User: The target is an HTH-like domain-containing protein from Alphaproteobacteria.

Target sequence: MRLEDAAKALRAMYDDPATGKAVSIHLFGIRYADSLKGMPLEEIVIRAGLPKSYQTEVRKGINLARHVVEK

Starting nanobody, numbered sequentially like the target: QVQLQESGGGLVMTGGSLRLSCAVSGRISSLAIIAWFRQAPGKEREFVSGMDLIVGITYSADSVKDRFTISRDKTKNTVYLQMNSLKPEDTAVYYCAAALRATDDEERLLRRADYWGQGTQVTVSS

Modelled complex:
Amino acid sequence: MRLEDAAKALRAMYDDPATGKAVSIHLFGIRYADSLKGMPLEEIVIRAGLPKSYQTEVRKGINLARHVVEK
Amino acid sequence: QVQLQESGGGLVMTGGSLRLSCAVSGRISSLAIIAWFRQAPGKEREFVSGMDLIVGITYSADSVKDRFTISRDKTKNTVYLQMNSLKPEDTAVYYCAAALRATDDEERLLRRADYWGQGTQVTVSS
Repeated sequence: MRLEDAAKALRAMYDDPATGKAVSIHLFGIRYADSLKGMPLEEIVIRAGLPKSYQTEVRKGINLARHVVEK
Repeated sequence: QVQLQESGGGLVMTGGSLRLSCAVSGRISSLAIIAWFRQAPGKEREFVSGMDLIVGITYSADSVKDRFTISRDKTKNTVYLQMNSLKPEDTAVYYCAAALRATDDEERLLRRADYWGQGTQVTVSS
């Protein structure tokens, strides 16, 4: 996954009015957990036009993905 | 909860075209990816084309990338597979699949797809 595409995905999810702002960042981390392995989370957040501290919320979402049970 | 329904399959001559549809019902907003797979008789199910529903990025297997195009109509919650220049080796049952998580690894997508349609038969005659 390219850095630019990750930032676009985060921005698109953040701007979705159907989802709360904090929840959208966690959902981004959950949905893209596999694709985000080894990627620079701070740079992704900055490129999405968000405060760099939001990388912590993305990391929480990535961690939560480990606890979702496969069907 | 999501349901997928394929349509548009049928019999077509070599060199012809078909457009498959995958109608999505339920919580489409929870999906990260929709993709097409196909399975010919006696063969394993293989990836054809996929779309990231959040950013709109598409990707296709090398064998079809110049002939098949995946697209989406957001107003109808439908994903399409436009198949041009069809060959007898394209004969298969075509399946729509969807996943809650994004991946660009087609083998992982096959194993981890959360929803599957029932399939639609495409037959390409000489």

The structures and binding outcomes are all predictions, with no measured affinities behind them.

What does Ser29Ala/Arg101Asn do to the nanobody?

Advisor: Ser29 in CDR1 hydrogen-bonds through its backbone to target Arg31, while Arg101 in CDR3 rests on target Ala65 and bonds to its backbone. The design scores below the start, with no reliable pose. Asparagine may be too short to replace arginine, though either edit could be responsible.

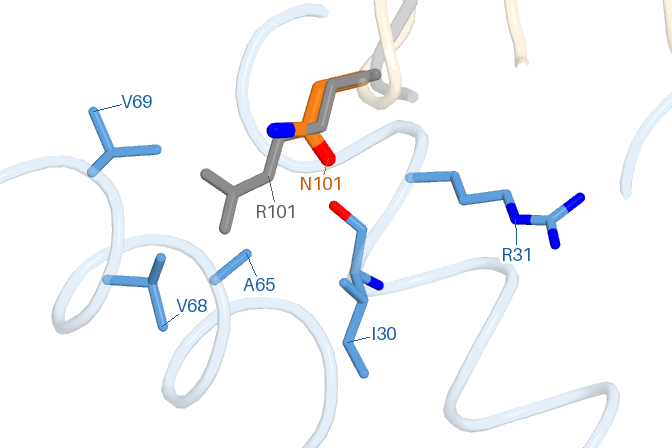
Arg101Asn near target Arg31, Ala65 and Val68, with the old side chain gray, the new one orange and target residues blue. Dashes in these pictures mark polar contacts in a single prediction; a bond that most other predictions lack is treated as absent in the text.

User: What about Val55Ala/Leu100Asn?

Advisor: Val55 in CDR2 lies against target Lys8 and Ala9, and Leu100 in CDR3 grazes target Arg31. The predicted effect is neutral, so the start remains the current lead. Ala55 keeps both neighbors and adds a backbone bond to Lys8. Binder Asp104 gains a bond to target Met1 while binder Arg112 loses its salt bridge to target Glu70, so gains and losses may cancel.

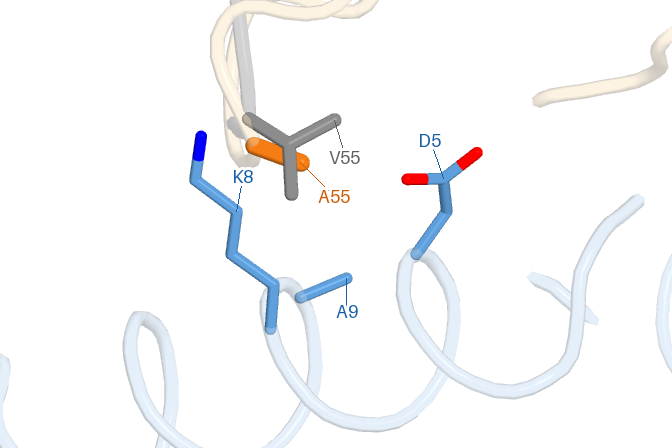
Val55Ala beside target Asp5, Lys8 and Ala9.

User: And Leu31Pro/Ile54Val?

Advisor: Leu31 in CDR1 only brushes target Arg31, whereas Ile54 in CDR2 nestles against target Ala9, Met13 and Tyr32. The pair is predicted to destabilize the complex, and the pose becomes uncertain. Proline could distort the loop, or valine could underfill that hydrophobic patch.

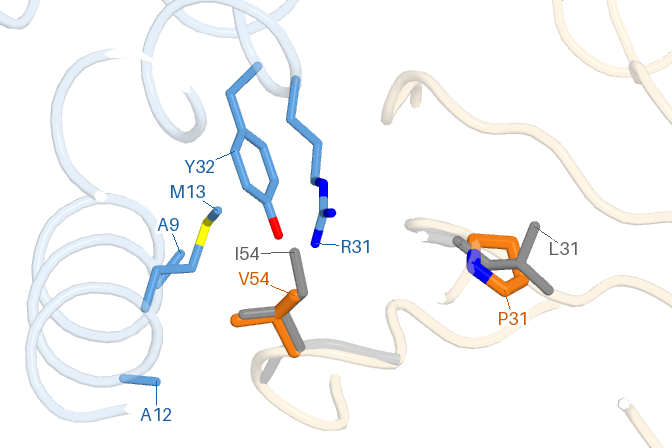
Leu31Pro/Ile54Val with target Ala9, Met13, Arg31 and Tyr32.

User: How does Leu31Glu/Arg108Thr fare?

Advisor: Leu31 skims target Arg31, and Arg108 in CDR3 skims target Asp34. The design scores far below the current lead and has no dependable pose. Such light contacts don't explain so large a drop.

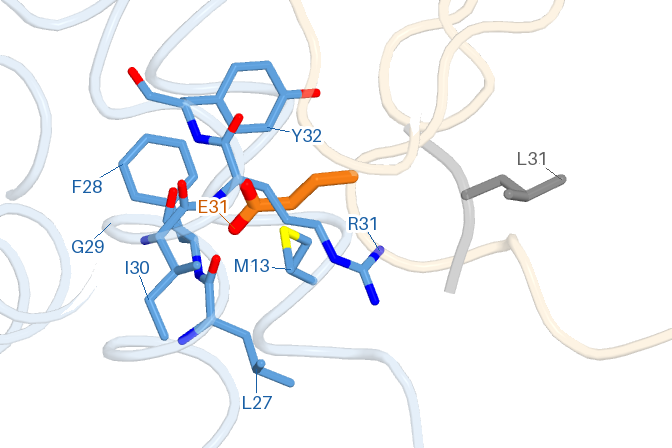
Leu31Glu, overlaid on the earlier design's pose, near target Ile30, Arg31 and Tyr32.

User: What happens with Leu31Phe/Arg112Lys?

Advisor: Leu31 sits at the edge of target Arg31, and Arg112 in CDR3 forms salt bridges with target Asp34 and Glu70. The edits are predicted to impair binding, leaving the nanobody's placement unclear. Lysine keeps the charge, so the fault may lie in side-chain shape, perhaps the ring at 31.

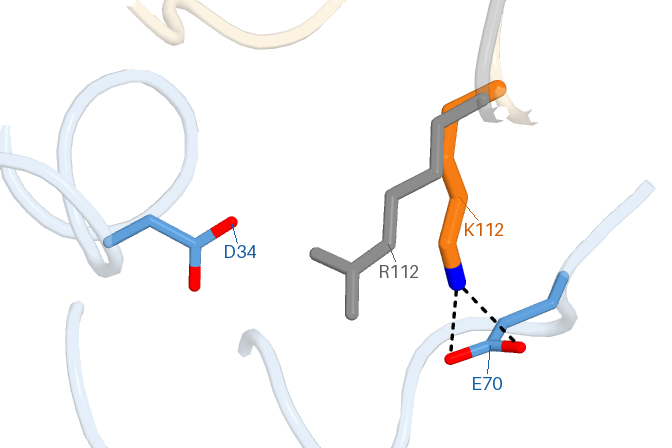
Arg112Lys with target Asp34 and Glu70.

User: And Ser30Ile/Leu100Lys?

Advisor: Ser30 in CDR1 and Leu100 both have marginal contact with target Arg31. This design is predicted to improve binding and becomes the current lead. Lys100 hydrogen-bonds to the backbone of target Glu70, and Ile30 reaches lightly toward Glu70 and Lys71. Binder Arg27, Arg101 and Asp104 gain bonds to the target backbone at Lys71, Val68 and Met1 respectively, although Arg112 lets go of Glu70. A better hold on the target's C-terminal tail is the likely benefit.

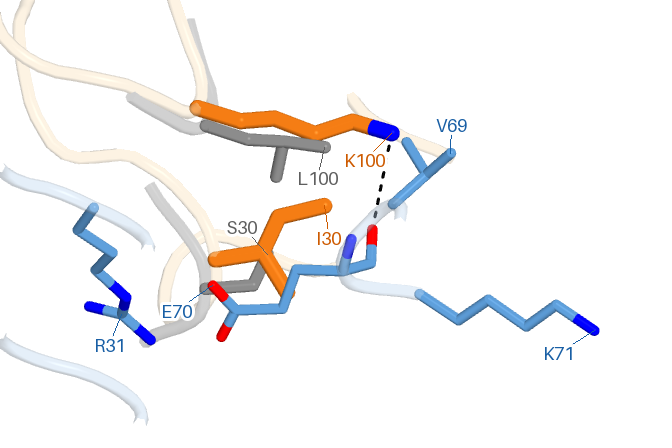
Ser30Ile/Leu100Lys with target Arg31, Glu70 and Lys71.

User: From there, what does Lys100Glu/Asp104Tyr do?

Advisor: Lys100 bonds to target Glu70's backbone, and Asp104 in CDR3 touches target Met1 and bonds to its backbone. The predicted effect is strongly negative. Both bonds vanish, as do those from binder Arg27 and Arg101 to target Lys71 and Val68, though Tyr104 still leans on Met1. Glutamate cannot donate lysine's hydrogen bond and may repel Glu70, which could loosen the tail.

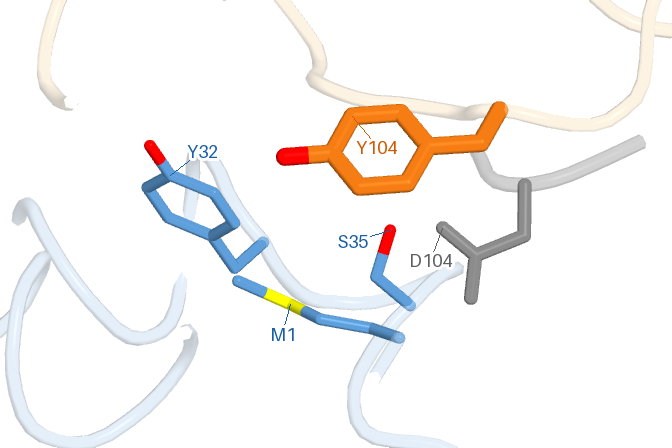
Asp104Tyr near target Met1, Tyr32 and Ser35.

User: What about Ala102Leu/Arg108Lys?

Advisor: Ala102 in CDR3 pairs backbone to backbone with target Arg31 and sits against Tyr32, while Arg108 lightly contacts target Asp34. The pair is predicted to be highly deleterious, and no trustworthy pose emerges. Leucine may be too bulky where the backbones meet, though the lysine could contribute.

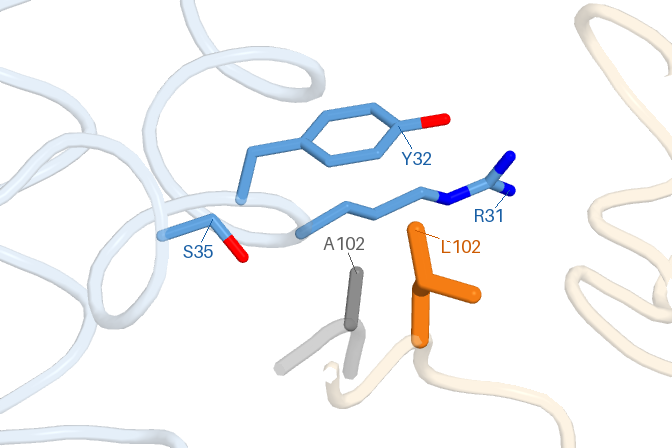
Ala102Leu beside target Arg31, Tyr32 and Ser35.

User: And Ile30Gln/Ile54Gln?

Advisor: Ile30 grazes target Arg31, Glu70 and Lys71, and Ile54 covers target Ala9, Met13 and Tyr32. The design scores far below the current lead. Gln54 keeps those neighbors, but burying a polar amide among them is probably costly. Gln30 brushes only Arg31, and binder Arg27 loses its bond to Lys71.

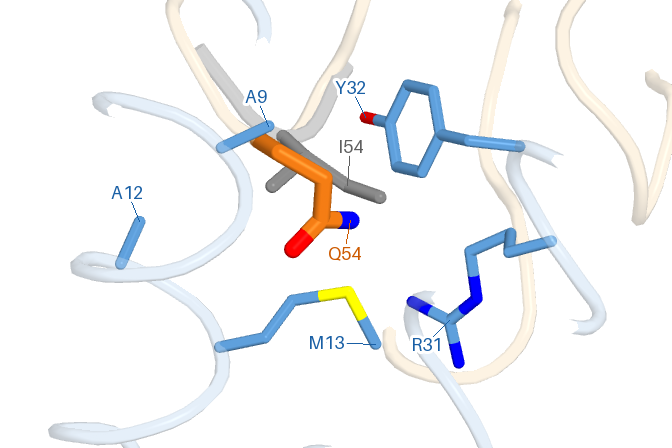
Ile54Gln against target Ala9, Met13 and Tyr32.

User: How about Val55Ile/Ile57Val?

Advisor: In CDR2, Val55 contacts target Lys8 and Ala9, and Ile57 rests on target Asp5. The exchange is predicted to stabilize the complex and becomes the current lead. Ile55 spans all three residues, while Val57 draws back from Asp5. Moving the bulk to position 55 may fit this helix more snugly.

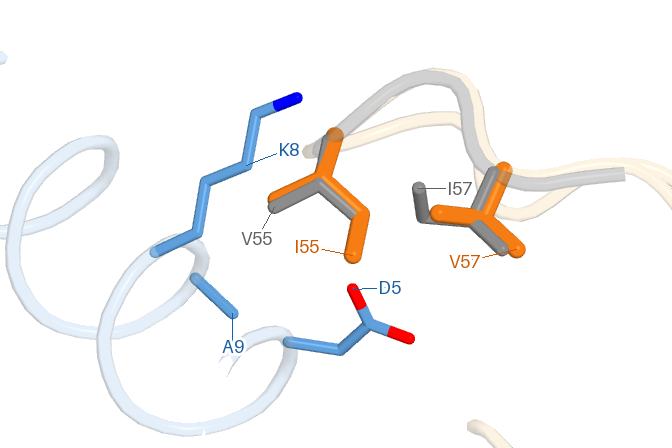
Val55Ile/Ile57Val along target Asp5, Lys8 and Ala9.

User: What does Arg27Tyr/Leu31Ile do?

Advisor: Arg27 in CDR1 bonds to target Lys71's backbone, and Leu31 just reaches target Arg31. The edits are predicted to impair binding severely. Neither new residue keeps a lasting hold on the target, and binder Arg101 comes off Arg31. Leu31 may help shape the loops, since every design replacing it so far has suffered, but it never changes alone.

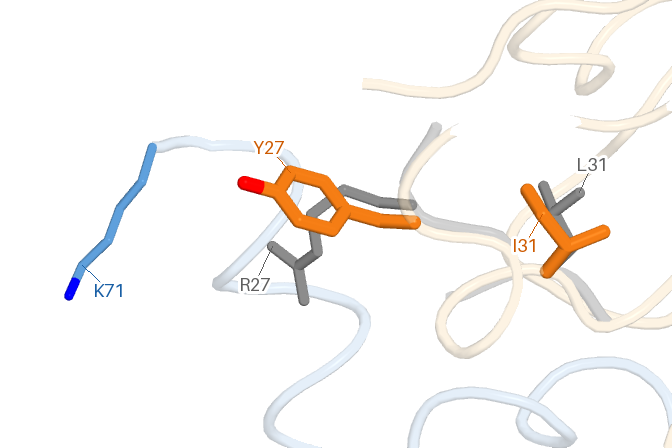
Arg27Tyr/Leu31Ile with target Lys71.

User: And Arg27Glu/Arg108Lys?

Advisor: Arg27 holds target Lys71's backbone, and Arg108 here lies against target Asp34. The predicted effect is negative. Both replacements only graze those partners. Glutamate may be unwelcome near the target's terminal carboxylate, and lysine may cover Asp34 less well.

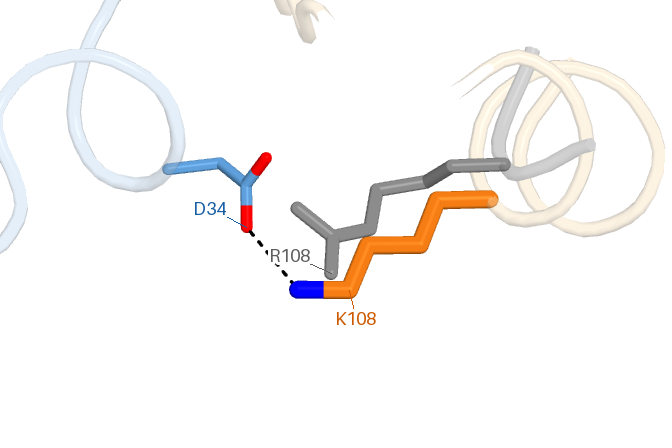
Arg108Lys next to target Asp34.

User: What about Arg27Lys/Ser29Arg?

Advisor: Arg27 has its bond to target Lys71, and Ser29 its backbone bond to target Arg31. The pair is predicted to be beneficial and becomes the current lead. Arg29 keeps the backbone bond and adds a salt bridge to target Asp16. That plausibly outweighs the lost bond at 27, where lysine retains the charge but only brushes Lys71.

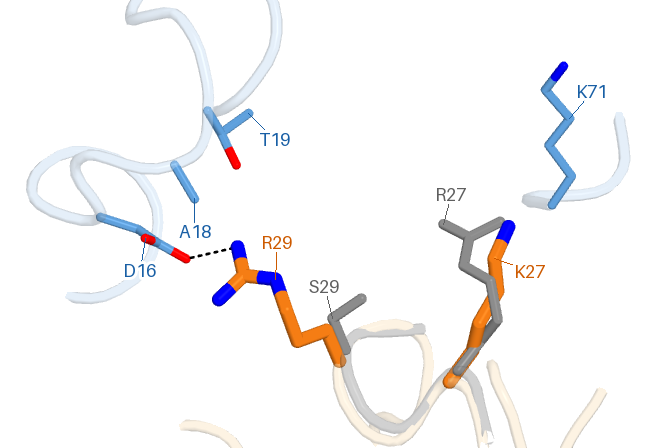
Arg27Lys/Ser29Arg with target Asp16 and Lys71.

User: How does Arg108Ile/Arg112Ser compare?

Advisor: In the current lead, both arginines form salt bridges with target Asp34. The design scores about level with it and is not carried forward. Ile108 grazes Asp34, Ser112 makes no consistent contact, and binder Ala102 gains a backbone bond to target Ser35. The bridges may contribute little here, or the new bond may compensate.

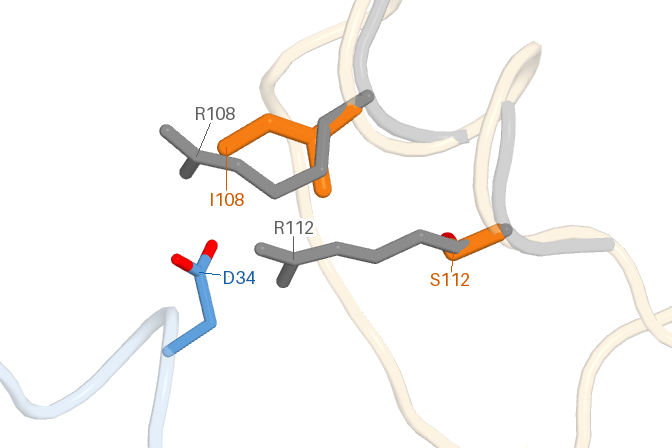
Arg108Ile/Arg112Ser around target Asp34.

User: And Thr103Ser/Asp104Gly?

Advisor: Thr103 in CDR3 hydrogen-bonds to target Asp34, and Asp104 to target Met1's backbone. The edits are predicted to be neutral, leaving the current lead in place. Both bonds give way to faint contacts with target Asp34 and Ser35, while binder Arg112 settles against Asp34. These bonds appear dispensable.

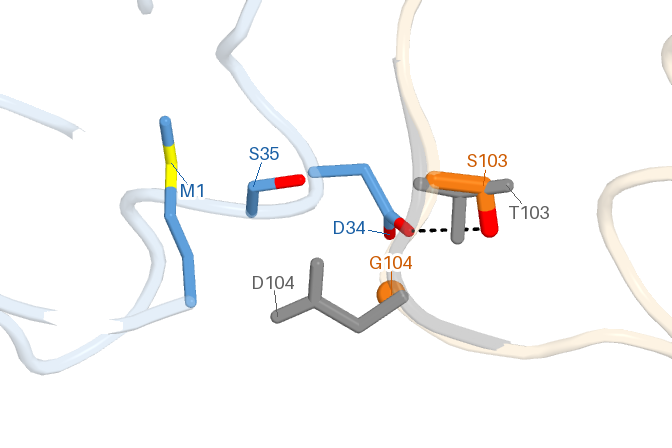
Thr103Ser/Asp104Gly near target Met1, Asp34 and Ser35.

User: What does Leu31Met/Asp52Leu do?

Advisor: Leu31 skims target Arg31, and Asp52 in CDR2 touches and hydrogen-bonds to target Tyr32. The pair is predicted to destabilize the complex sharply. Leu52 still touches Tyr32 but cannot make the bond, and Met31 has no stable contact. Binder Ile54 shifts from Tyr32 toward target Ala12, and binder Arg101 leaves Arg31. Asp52 may keep CDR2 aligned, although losing Leu31 could also explain the drop.

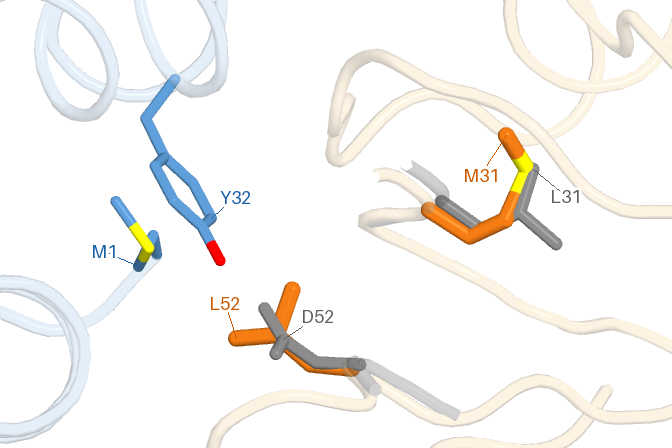
Leu31Met/Asp52Leu with target Met1 and Tyr32.

User: Which design is best overall?

Advisor: The one carrying Arg27Lys/Ser29Arg/Ser30Ile/Val55Ile/Ile57Val/Leu100Lys. It scores far above the start and has a confidently predicted interface.

Final sequence: QVQLQESGGGLVMTGGSLRLSCAVSGKIRILAIIAWFRQAPGKEREFVSGMDLIIGVTYSADSVKDRFTISRDKTKNTVYLQMNSLKPEDTAVYYCAAAKRATDDEERLLRRADYWGQGTQVTVSS

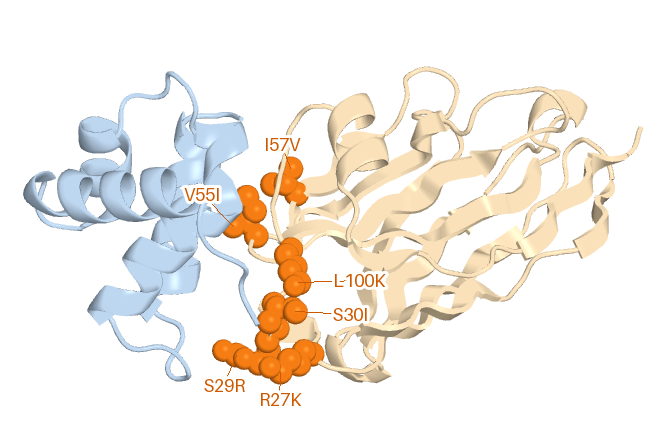
The final complex, with the target pale blue, the nanobody pale orange and side chains that differ from the start as orange spheres.

User: So what does this target want from a binder?

Advisor: The edits all come in pairs, so single-position preferences are inferences. The predictions favor a core built around target Arg31 and Tyr32, with a small residue at binder 102 for backbone pairing and a hydrogen-bonding aspartate at 52. Isoleucines at binder 54 and 55 suit the surface running from target Asp5 to Met13.

Around that core, they favor long, positive binder side chains: Arg29 for target Asp16, and Lys100 and Arg101 for the backbone from target Ala65 to Glu70. The binder's contacts with target Asp34 and Met1 look more forgiving, although some designs editing 104, 108 or 112 score lower.

They argue against acidic residues at binder 27 or 100, a smaller or polar residue at 54, bulk at 102, and replacing the binder's Leu31, however little of the target it touches.